# Tuning an antibody against a DUF1064 protein

The target is a protein containing DUF1064, a domain of unknown function, and the chain shown may be only part of the full protein. The site spans one face of a helix, neighboring strands and a glycine-rich loop.

Target sequence: MRANTLLALGRLKPGQMNKTETAYRDHLRALKAAGEVLDFRFEAITLKLAQDLRYTPDFFVLKPDGSIEFHEVKGSRAIFRDDAKAKCKMCAQLNQWATLIVVYPRRKKDGGGWEYETFEPSNLW

The binder is an antibody Fv, a pair of heavy and light variable domains.

Starting sequences: VH: EVQLVESGGGVVQPGGSLRLSCAASGFFLDNLAIHWVRQAPGKGLEWVSVIIVQFNTYYYADSVKGRFSISRDDSKNSLYLQMNSLRTEDTALYYCAKGPEPDPKSSPLGRWVMDVWGQGTTVTVSS VL: QSVLTQPPSASGTPGQRVTISCSGSSSKFGKLEMNWYQQLPGTAPKLLIYSNDERPSGVPDRFSGSKSGTSASLAISGLQSEDEADYYCAAQYRPHRTVFGGGTKLTVL

This is the structural model for those sequences.
């Protein structure tokens, strides 16, 4: 799945960020300033998962080694429902040229920061 | 002299909890990746978790996700591994290990090498 | 099972050259850098090779690493009795996850 998928799906402009996405964008800015991220963009790509099923990850992230990551920001694990999980699993399976990561904010009482969860494609078949 | 020293291991029943410590001396943790790696008796090495201290980001192996959590105490230059809902398959020698300090002249990819290991602390989960 | 496959054992006599293989099960393994760790009996692992073929200070030059495609190899020339140990290949498998091979027990006869 390559950049021409972006053009075929016709994403014209990104939507607005919620508070958690805004906080994560600021985290990505810090990573970019430190050289851990080369570039990133909010809602840069919409992926076709199936006929009439599309998915736009929150962030497209380019790593210094040239690898591509999609970061999906969720406010908590409780909000991350089964239908969204299914889309993430499909995305990871269909787009193995990139890595899908779901990101959760840690609570202030637990020291803050971010917890990452990777959705790996199934290769056990 | 650069050292990592683990402590807090012991014997616990299934379902119990234990908190391991990883204390660093001779260097500061603040720019490093710090890993927990375990080794069940007679078995190989299994990666457990990592914290990227500079960015306060945390990753866990699927086998421990939701049960184990890393915390930090910067005043003691130490990290902790809180282990809850322990199972017999968690029985192992637990090591902490560090990546090298980032070099601005080098690729940041080298930070994931584990160049210093502690001697480990033993966790036994049995009834 | 492990993403990285090693033979469970290897053996040689003093002075011989021994190789230990490490094979990745995914095409993404071809882009990854391989590290090797030595674990002497009763001790913590020690970094032996990093970035496919680099030796840390203090590691003898009779230890060498290589990688071609999805396969990596550790070679020990001039085998010595103190080389009897377990050897693990490892890679940073994205993101930020380290994967170890199953380990190879080297016996020096």
């Amino acid at each position: 799945m390559r950049a021409n998928t972006l053009l075929a799906l016709g994403r014209l402009k990104p939507g607005q960020m919620n508070k958690t996405e805004t906080a994560y964008r600021d985290h990505l800015r810090a990573l970019k300033a430190a050289g851990e991220v080369l570039d990133f963009r909010f809602e840069a790509i919409t992926l076709k998962l199936a006929q009439d099923l599309r998915y736009t990850p929150d962030f497209f992230v380019l790593k210094p080694d040239g690898s591509i990551e999609f970061h999906e920001v969720k406010g908590s694990r409780a909000i991350f429902r089964d239908d969204a999980k299914a889309k993430c699993k499909m995305c990871a399976q269909l787009n193995q040229w990139a890595t899908l990561i779901v990101v959760y904010p840690r609570r202030k009482k637990d020291g803050g920061g971010w917890e990452y969860e990777t959705f790996e494609p199934s290769n056990l078949w | 002299e650069v050292q990592l020293v683990e402590s807090g291991g012991g014997v616990v029943q299934p379902g119990g909890s234990l908190r391991l410590s990883c204390a660093a001396s001779g260097f500061f943790l603040d720019n490093l990746a710090i890993h927990w790696v375990r080794q069940a008796p007679g078995k190989g090495l299994e990666w457990v978790s990592v914290i990227i201290v500079q960015f306060n980001t945390y990753y866990y192996a699927d086998s421990v996700k939701g049960r184990f959590s890393i915390s930090r105490d910067d005043s003691k230059n130490s990290l902790y591994l809180q282990m809850n809902s322990l199972r017999t398959e968690d029985t192992a020698l637990y090591y902490c290990a560090k990546g090298p300090e980032p070099d601005p002249k080098s690729s940041p990819l080298g930070r994931w090498v584990m160049d210093v290991w502690g001697q480990g602390t033993t966790v036994t989960v049995s009834s | 099972q492990s993403v990285l496959t090693q033979p469970p054992s290897a053996s040689g006599t003093p002075g011989q050259r021994v190789t230990i293989s490490c094979s990745g099960s995914s095409s993404k393994f071809g882009k990854l850098e391989m590290n090797w760790y030595q674990q002497l009996p009763g001790t913590a692992p020690k970094l032996l090779i990093y970035s496919n073929d680099e030796r840390p200070s203090g590691v003898p030059d009779r230890f060498s690493g290589s990688k071609s495609g999805t396969s990596a190899s550790l070679a020990i020339s001039g085998l010595q009795s103190e080389d009897e140990a377990d050897y693990y290949c490892a890679a940073q498998y994205r993101p930020h996850r380290t994967v170890f091979g199953g380990g190879t027990k080297l016996t020096v006869l």

Binder residues carry the prefix H: for the heavy chain or L: for the light chain, while target residues have none. Numbering runs sequentially along each chain. Every structure and binding outcome here is predicted by modeling, not measured.

At the start, the heavy chain's second binding loop, CDR-H2, runs alongside the target strand containing Trp114 and Tyr116, pairing backbone with backbone. H:Phe55 rests on the helix, H:Lys65 and H:Arg111 form salt bridges to Glu117 and Glu36, and L:Pro95 sits against Thr99, Ile101 and Thr118. Each design is built from and compared with the reference, meaning the best binder so far, initially the starting antibody.

## 1. H:T57I and H:G110R

Is this binder improved by H:T57I and H:G110R?

Prediction: It appears so, and this design becomes the reference.

In CDR-H2, H:Thr57 touches only Tyr116, whereas the larger, nonpolar isoleucine also reaches His27 on the helix. A closer fit between these rings is a plausible benefit. Position H:110, in CDR-H3, has no lasting contact as glycine or arginine, though an indirect contribution remains possible. Elsewhere, L:Leu32 gains contact with Trp125, and L:Arg94 loses its hold on Ser67.

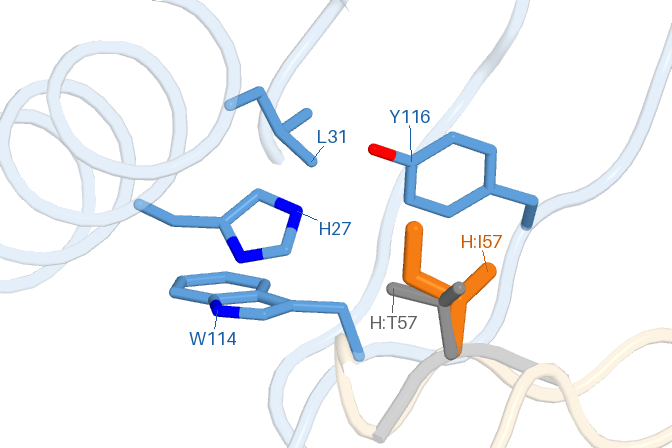
H:T57I is shown near His27, Leu31, Trp114 and Tyr116, with the old side chain gray, the new one orange and target residues blue. Dashes in these pictures mark polar contacts in a single prediction; the text follows the consensus of the predictions, so the two can differ.

## 2. H:E101R and H:L109A

Are H:E101R and H:L109A expected to increase the binder's affinity for the target?

Prediction: No; a large decrease is expected, and the reference stays.

Neither H:Glu101 nor H:Leu109, both in CDR-H3, touches the target consistently, yet the altered antibody cannot be placed reliably. Contacts do not explain this. Reversing a charge and trimming a hydrophobic side chain might disturb the loop's shape.

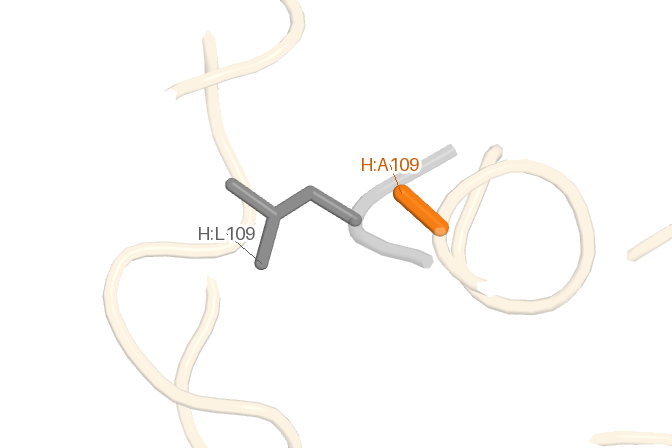
H:L109A is shown, with no target residue close enough to draw.

## 3. H:E101R and H:P108G

Do H:E101R and H:P108G make this binder stickier to the target?

Prediction: No, much less sticky, so neither is kept.

Again, neither original residue has a steady contact, and no clear binding position emerges. Exchanging rigid proline for flexible glycine could loosen CDR-H3. The charge reversal shared with design 2 is also a suspect, although it is not tested alone.

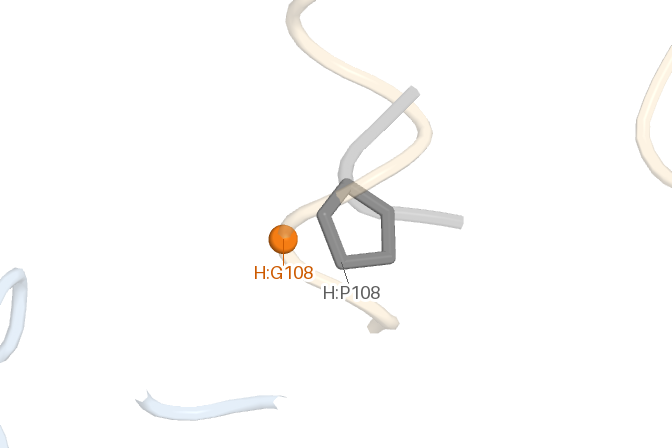
H:P108G is shown, with no target residue within drawing range.

## 4. H:Y58R and L:S26R

Do H:Y58R and L:S26R improve the binder?

Prediction: It appears not; binding worsens sharply, and the reference stands.

H:Tyr58 lies against Arg106 while its backbone hydrogen-bonds to Trp114 and Tyr116. Aromatic rings make good neighbors for arginine, whereas a second arginine may repel it. L:Ser26, in CDR-L1, only grazes Leu124. The new complex is too uncertain to show what either replacement does.

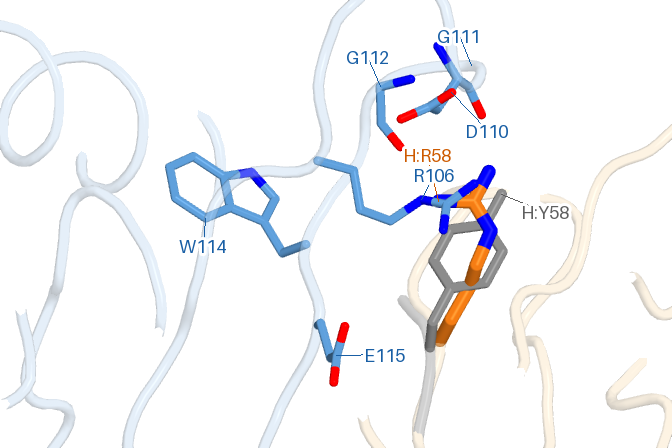
H:Y58R is overlaid on the reference pose near Arg106, Asp110, Trp114 and Glu115.

## 5. H:Y58L and L:Y93D

Should affinity rise with H:Y58L and L:Y93D?

Prediction: No; a steep fall is expected, and both are dropped.

Leucine brings no charge to Arg106, but it lacks the flat ring and hydroxyl of H:Tyr58. In CDR-L3, aspartate replaces the ring that L:Tyr93 sets against Trp125. Either loss could explain why the model finds no dependable arrangement.

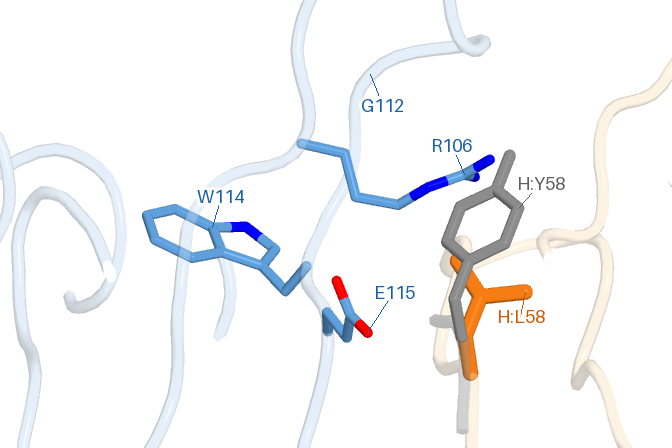
H:Y58L is shown beside Arg106, Gly112, Trp114 and Glu115.

## 6. L:K28N and L:R94A

Is the binder stickier with L:K28N and L:R94A?

Prediction: No, far less sticky, so the reference is retained.

In the reference, L:Lys28 hydrogen-bonds to the backbone of Gln96 and touches Leu124, while L:Arg94 forms a salt bridge with Glu120. Asparagine has a shorter reach, and alanine cannot pair with an acid. Removing these long, positive side chains may cost the light chain its grip, though the resulting contacts are unresolved.

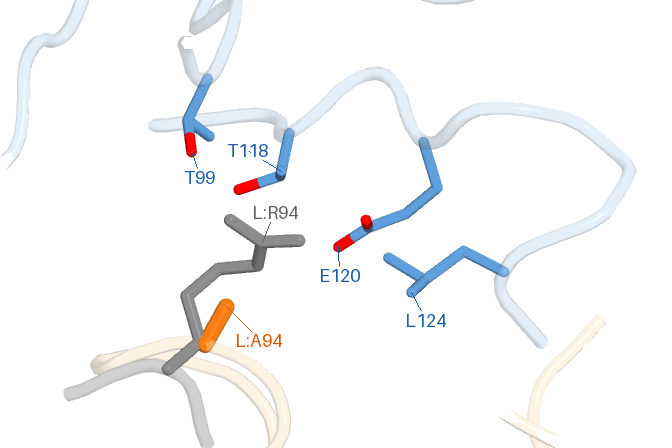
L:R94A is overlaid on the reference pose near Thr99, Thr118, Glu120 and Leu124.

## 7. H:F55V and L:A91L

Is this binder improved by H:F55V and L:A91L?

Prediction: It appears not; binding is much worse, and neither is adopted.

H:Phe55 covers Leu31, Ala34 and Glu36, and valine offers less surface to this patch. L:Ala91, at the base of CDR-L3, only brushes Trp125, and a bulkier leucine could crowd its surroundings. The complex is poorly defined, and this pair cannot tell us which substitution matters.

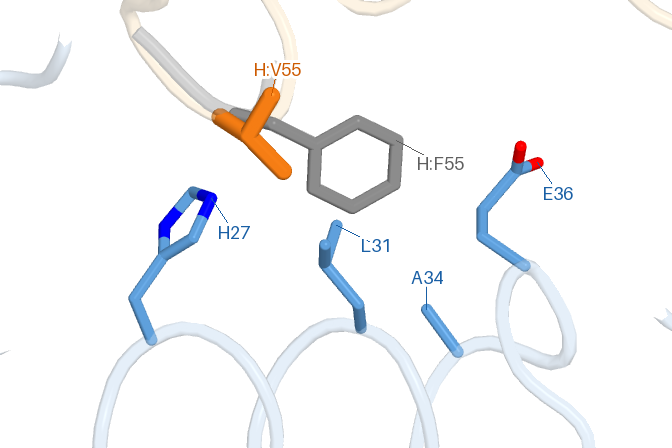
H:F55V is overlaid on the reference pose near His27, Leu31, Ala34 and Glu36.

## 8. H:F55M and H:N56A

Are H:F55M and H:N56A expected to increase affinity?

Prediction: No; a large decrease is expected, leaving the reference in place.

Methionine keeps H:55 hydrophobic, though more flexible. H:Asn56 hydrogen-bonds to the backbone of Gly111 and Gly112, rests on Gly113 and pairs its own backbone with Trp114. A small amide suits the exposed backbone of a glycine loop, and alanine has no side-chain hydrogen bonds to offer. That loss may be why no convincing pose appears, but methionine could contribute.

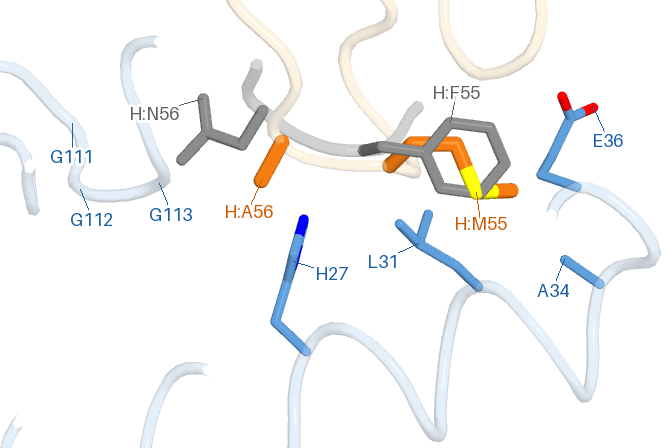
H:F55M and H:N56A are shown with Leu31, Ala34, Glu36 and Gly111 through Gly113.

## 9. H:I57L and L:L32F

Do H:I57L and L:L32F make this binder stickier?

Prediction: No, much less sticky, and both are set aside.

H:Ile57 fits against His27 and Tyr116. Leucine is the same size but branches farther from the backbone, which may suit this spot and its strand less well. Phenylalanine adds bulk where L:Leu32, in CDR-L1, meets Trp125. With the binder's placement uncertain, either could be responsible.

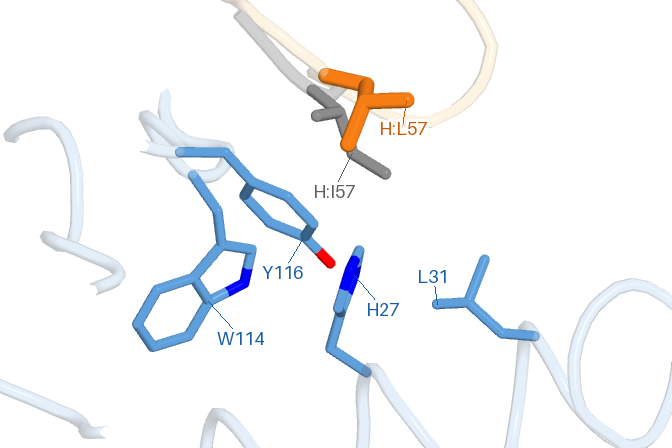
H:I57L is overlaid on the reference pose near His27, Leu31, Trp114 and Tyr116.

## 10. L:L32I and L:Y93F

Do L:L32I and L:Y93F improve the binder?

Prediction: It appears not; little changes, and the reference stays.

L:Ile32 loses leucine's contact with Trp125, while L:Phe93 keeps tyrosine's. Nearby, L:His96 gains packing and a hydrogen bond with Thr118. Unless these shifts cancel out, neither the L:Leu32 contact nor the L:Tyr93 hydroxyl seems important.

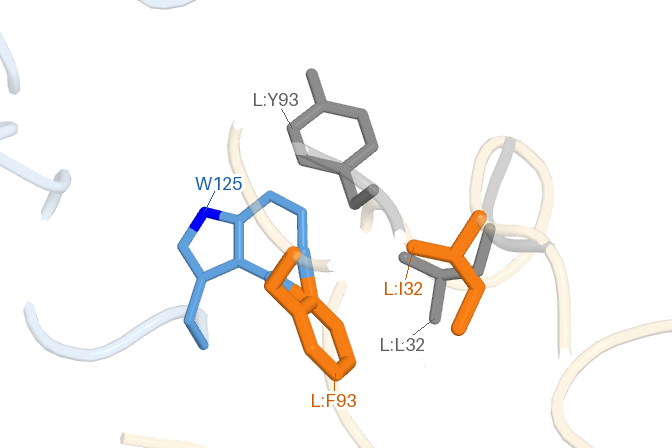
L:Y93F and L:L32I are shown with Trp125.

## 11. L:L32R and L:H96Y

Should affinity rise with L:L32R and L:H96Y?

Prediction: Yes, an increase is expected, and this design becomes the reference.

L:His96, in CDR-L3, has no steady contact in the outgoing reference. Tyrosine lays its ring against Ile101 and Tyr116 and hydrogen-bonds to Lys63, suiting a hydrophobic patch with a polar edge. L:Arg32 gives up Trp125 and only skims Asp65. Meanwhile, H:Tyr59 gains contact with Glu117 and hydrogen bonds to Thr118, and L:Lys28 leaves Leu124. The new tyrosine offers the clearer explanation, but its effect is not isolated.

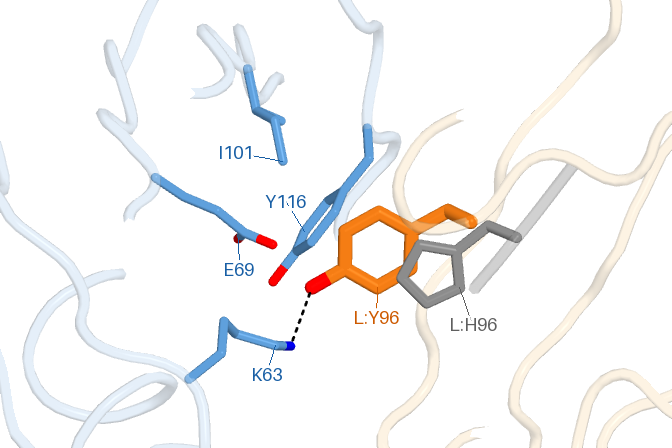
L:H96Y is shown among Lys63, Glu69, Ile101 and Tyr116.

## 12. H:I57R and H:Y58F

Is the binder stickier with H:I57R and H:Y58F?

Prediction: No, far less sticky, so neither goes forward.

H:Ile57 now touches Leu31 as well as His27 and Tyr116, a largely nonpolar setting for a long, charged arginine. H:Phe58 retains a ring for Arg106 but lacks the hydroxyl. No reliable pose emerges, and the accompanying arginine prevents us from concluding that the hydroxyl is needed.

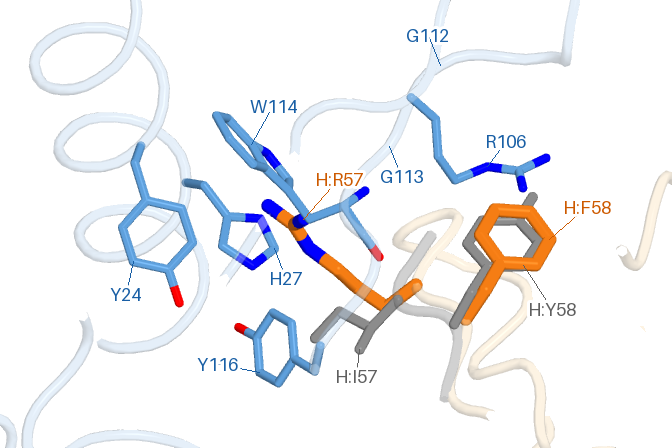
H:I57R and H:Y58F are overlaid on the reference pose near His27, Arg106, Trp114 and Tyr116.

## 13. H:Y58K and L:Y96F

Is this binder improved by H:Y58K and L:Y96F?

Prediction: It appears not; binding worsens greatly, and the reference holds.

Lysine puts a positive charge where H:Tyr58 meets Arg106, and phenylalanine removes the hydroxyl that L:Tyr96 offers Lys63. Either might explain the ill-defined complex. Every replacement at H:58, whether charged, aliphatic or aromatic, has accompanied a large predicted loss. This suggests a preference for tyrosine itself, though a second substitution is always present.

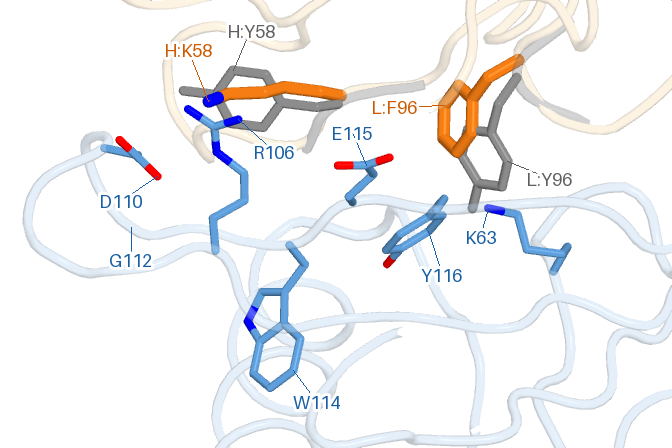
L:Y96F and H:Y58K are overlaid on the reference pose near Lys63, Arg106, Trp114 and Tyr116.

## 14. H:F55V and H:Y59S

Are H:F55V and H:Y59S expected to increase affinity?

Prediction: No; essentially no change is expected, and the reference remains.

H:Val55 keeps Leu31 but loses Ala34 and Glu36. H:Tyr59 lies along Tyr116, Glu117 and Thr118 and hydrogen-bonds to the last, whereas serine merely grazes Tyr116. New contacts from L:Val3, L:Ser26 and L:Phe29 to Trp125 may compensate. Valine's tolerance here casts suspicion on L:A91L in design 7, although the reference has changed since then.

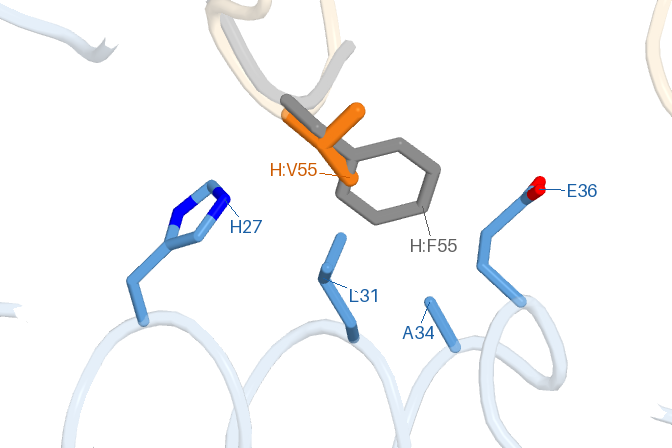
H:F55V is shown near His27, Leu31, Ala34 and Glu36.

## 15. L:K31R and L:R97H

Do L:K31R and L:R97H make this binder stickier?

Prediction: Yes, stickier, and this design becomes the reference.

Position L:31, in CDR-L1, has no lasting contact before or after. L:Arg97, in CDR-L3, forms a salt bridge with Glu120, which histidine gives up. L:Lys28 also loses its hydrogen bond to Gln96, and L:Arg94 its contact with Pro121. These losses do not explain the gain, which might come from subtler changes in loop shape.

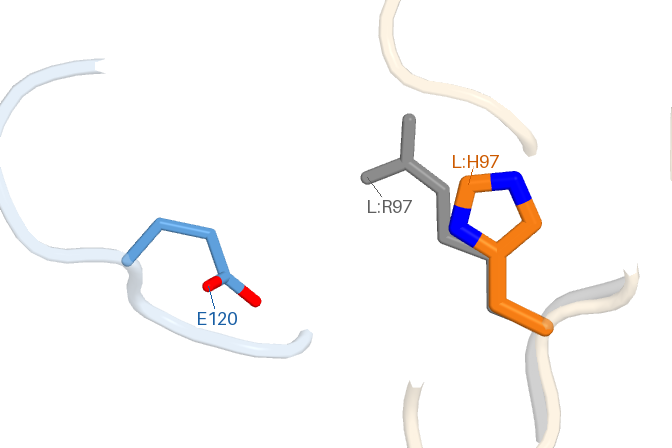
L:R97H is shown beside Glu120.

## 16. H:R111A and L:T98L

Do H:R111A and L:T98L improve the binder?

Prediction: It appears not; binding is far worse, and both are discarded.

H:Arg111 ties CDR-H3 to Glu36 through a salt bridge that alanine cannot make. L:Thr98, in CDR-L3, has no steady target contact. Losing the charge pair is the more direct explanation for the uncertain pose, though leucine could also disturb its own loop.

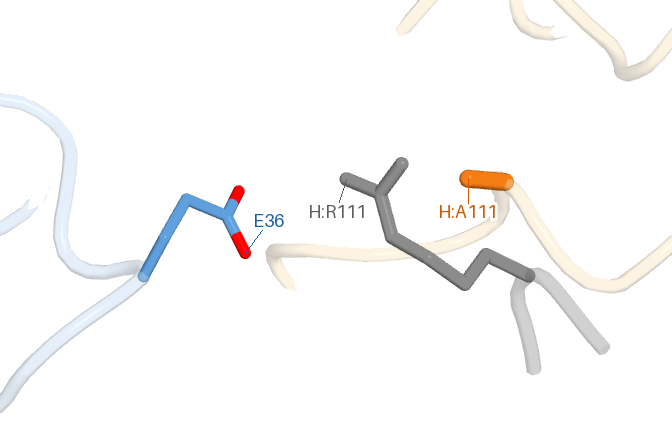
H:R111A is shown beside Glu36.

## The resulting antibody

Design 15 is the best overall, carrying H:T57I, H:G110R, L:K31R, L:L32R, L:H96Y and L:R97H. It is predicted to bind far better than the starting antibody, with moderate confidence in the modeled interface.

Final sequences: VH: EVQLVESGGGVVQPGGSLRLSCAASGFFLDNLAIHWVRQAPGKGLEWVSVIIVQFNIYYYADSVKGRFSISRDDSKNSLYLQMNSLRTEDTALYYCAKGPEPDPKSSPLRRWVMDVWGQGTTVTVSS VL: QSVLTQPPSASGTPGQRVTISCSGSSSKFGRREMNWYQQLPGTAPKLLIYSNDERPSGVPDRFSGSKSGTSASLAISGLQSEDEADYYCAAQYRPYHTVFGGGTKLTVL

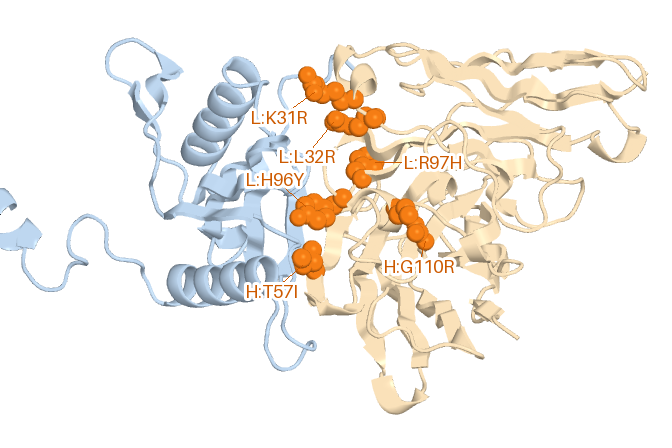
The final complex shows the target in pale blue, the binder in pale orange and side chains that differ from the start as orange spheres.

## What this target asks of a binder

Because the substitutions come in pairs, preferences at single positions are inferences. The predictions favor a CDR-H2 that pairs its backbone with Trp114 and Tyr116. Along it, they favor a small amide at H:56 for the glycine loop, isoleucine at H:57 against His27, Leu31 and Tyr116, and tyrosine at H:58 beside Arg106. Smaller side chains can be tolerated at H:55 and H:59.

In CDR-L3, the favored design keeps L:Pro95 on Thr99 and Ile101 and adds L:Tyr96, with a ring for Ile101 and Tyr116 and a hydroxyl for Lys63. Positive side chains meet the surrounding acids: H:Arg111 with Glu36, L:Arg94 with Glu120 and the untested H:Lys65 with Glu117. The salt bridge from L:97 appears dispensable.

The predictions argue against replacing H:Tyr58, putting leucine or arginine at H:57, or cutting H:Asn56, H:Arg111 or L:Arg94 down to alanine. They also discourage drastic changes of charge or flexibility within CDR-H3, even at positions with no steady target contact.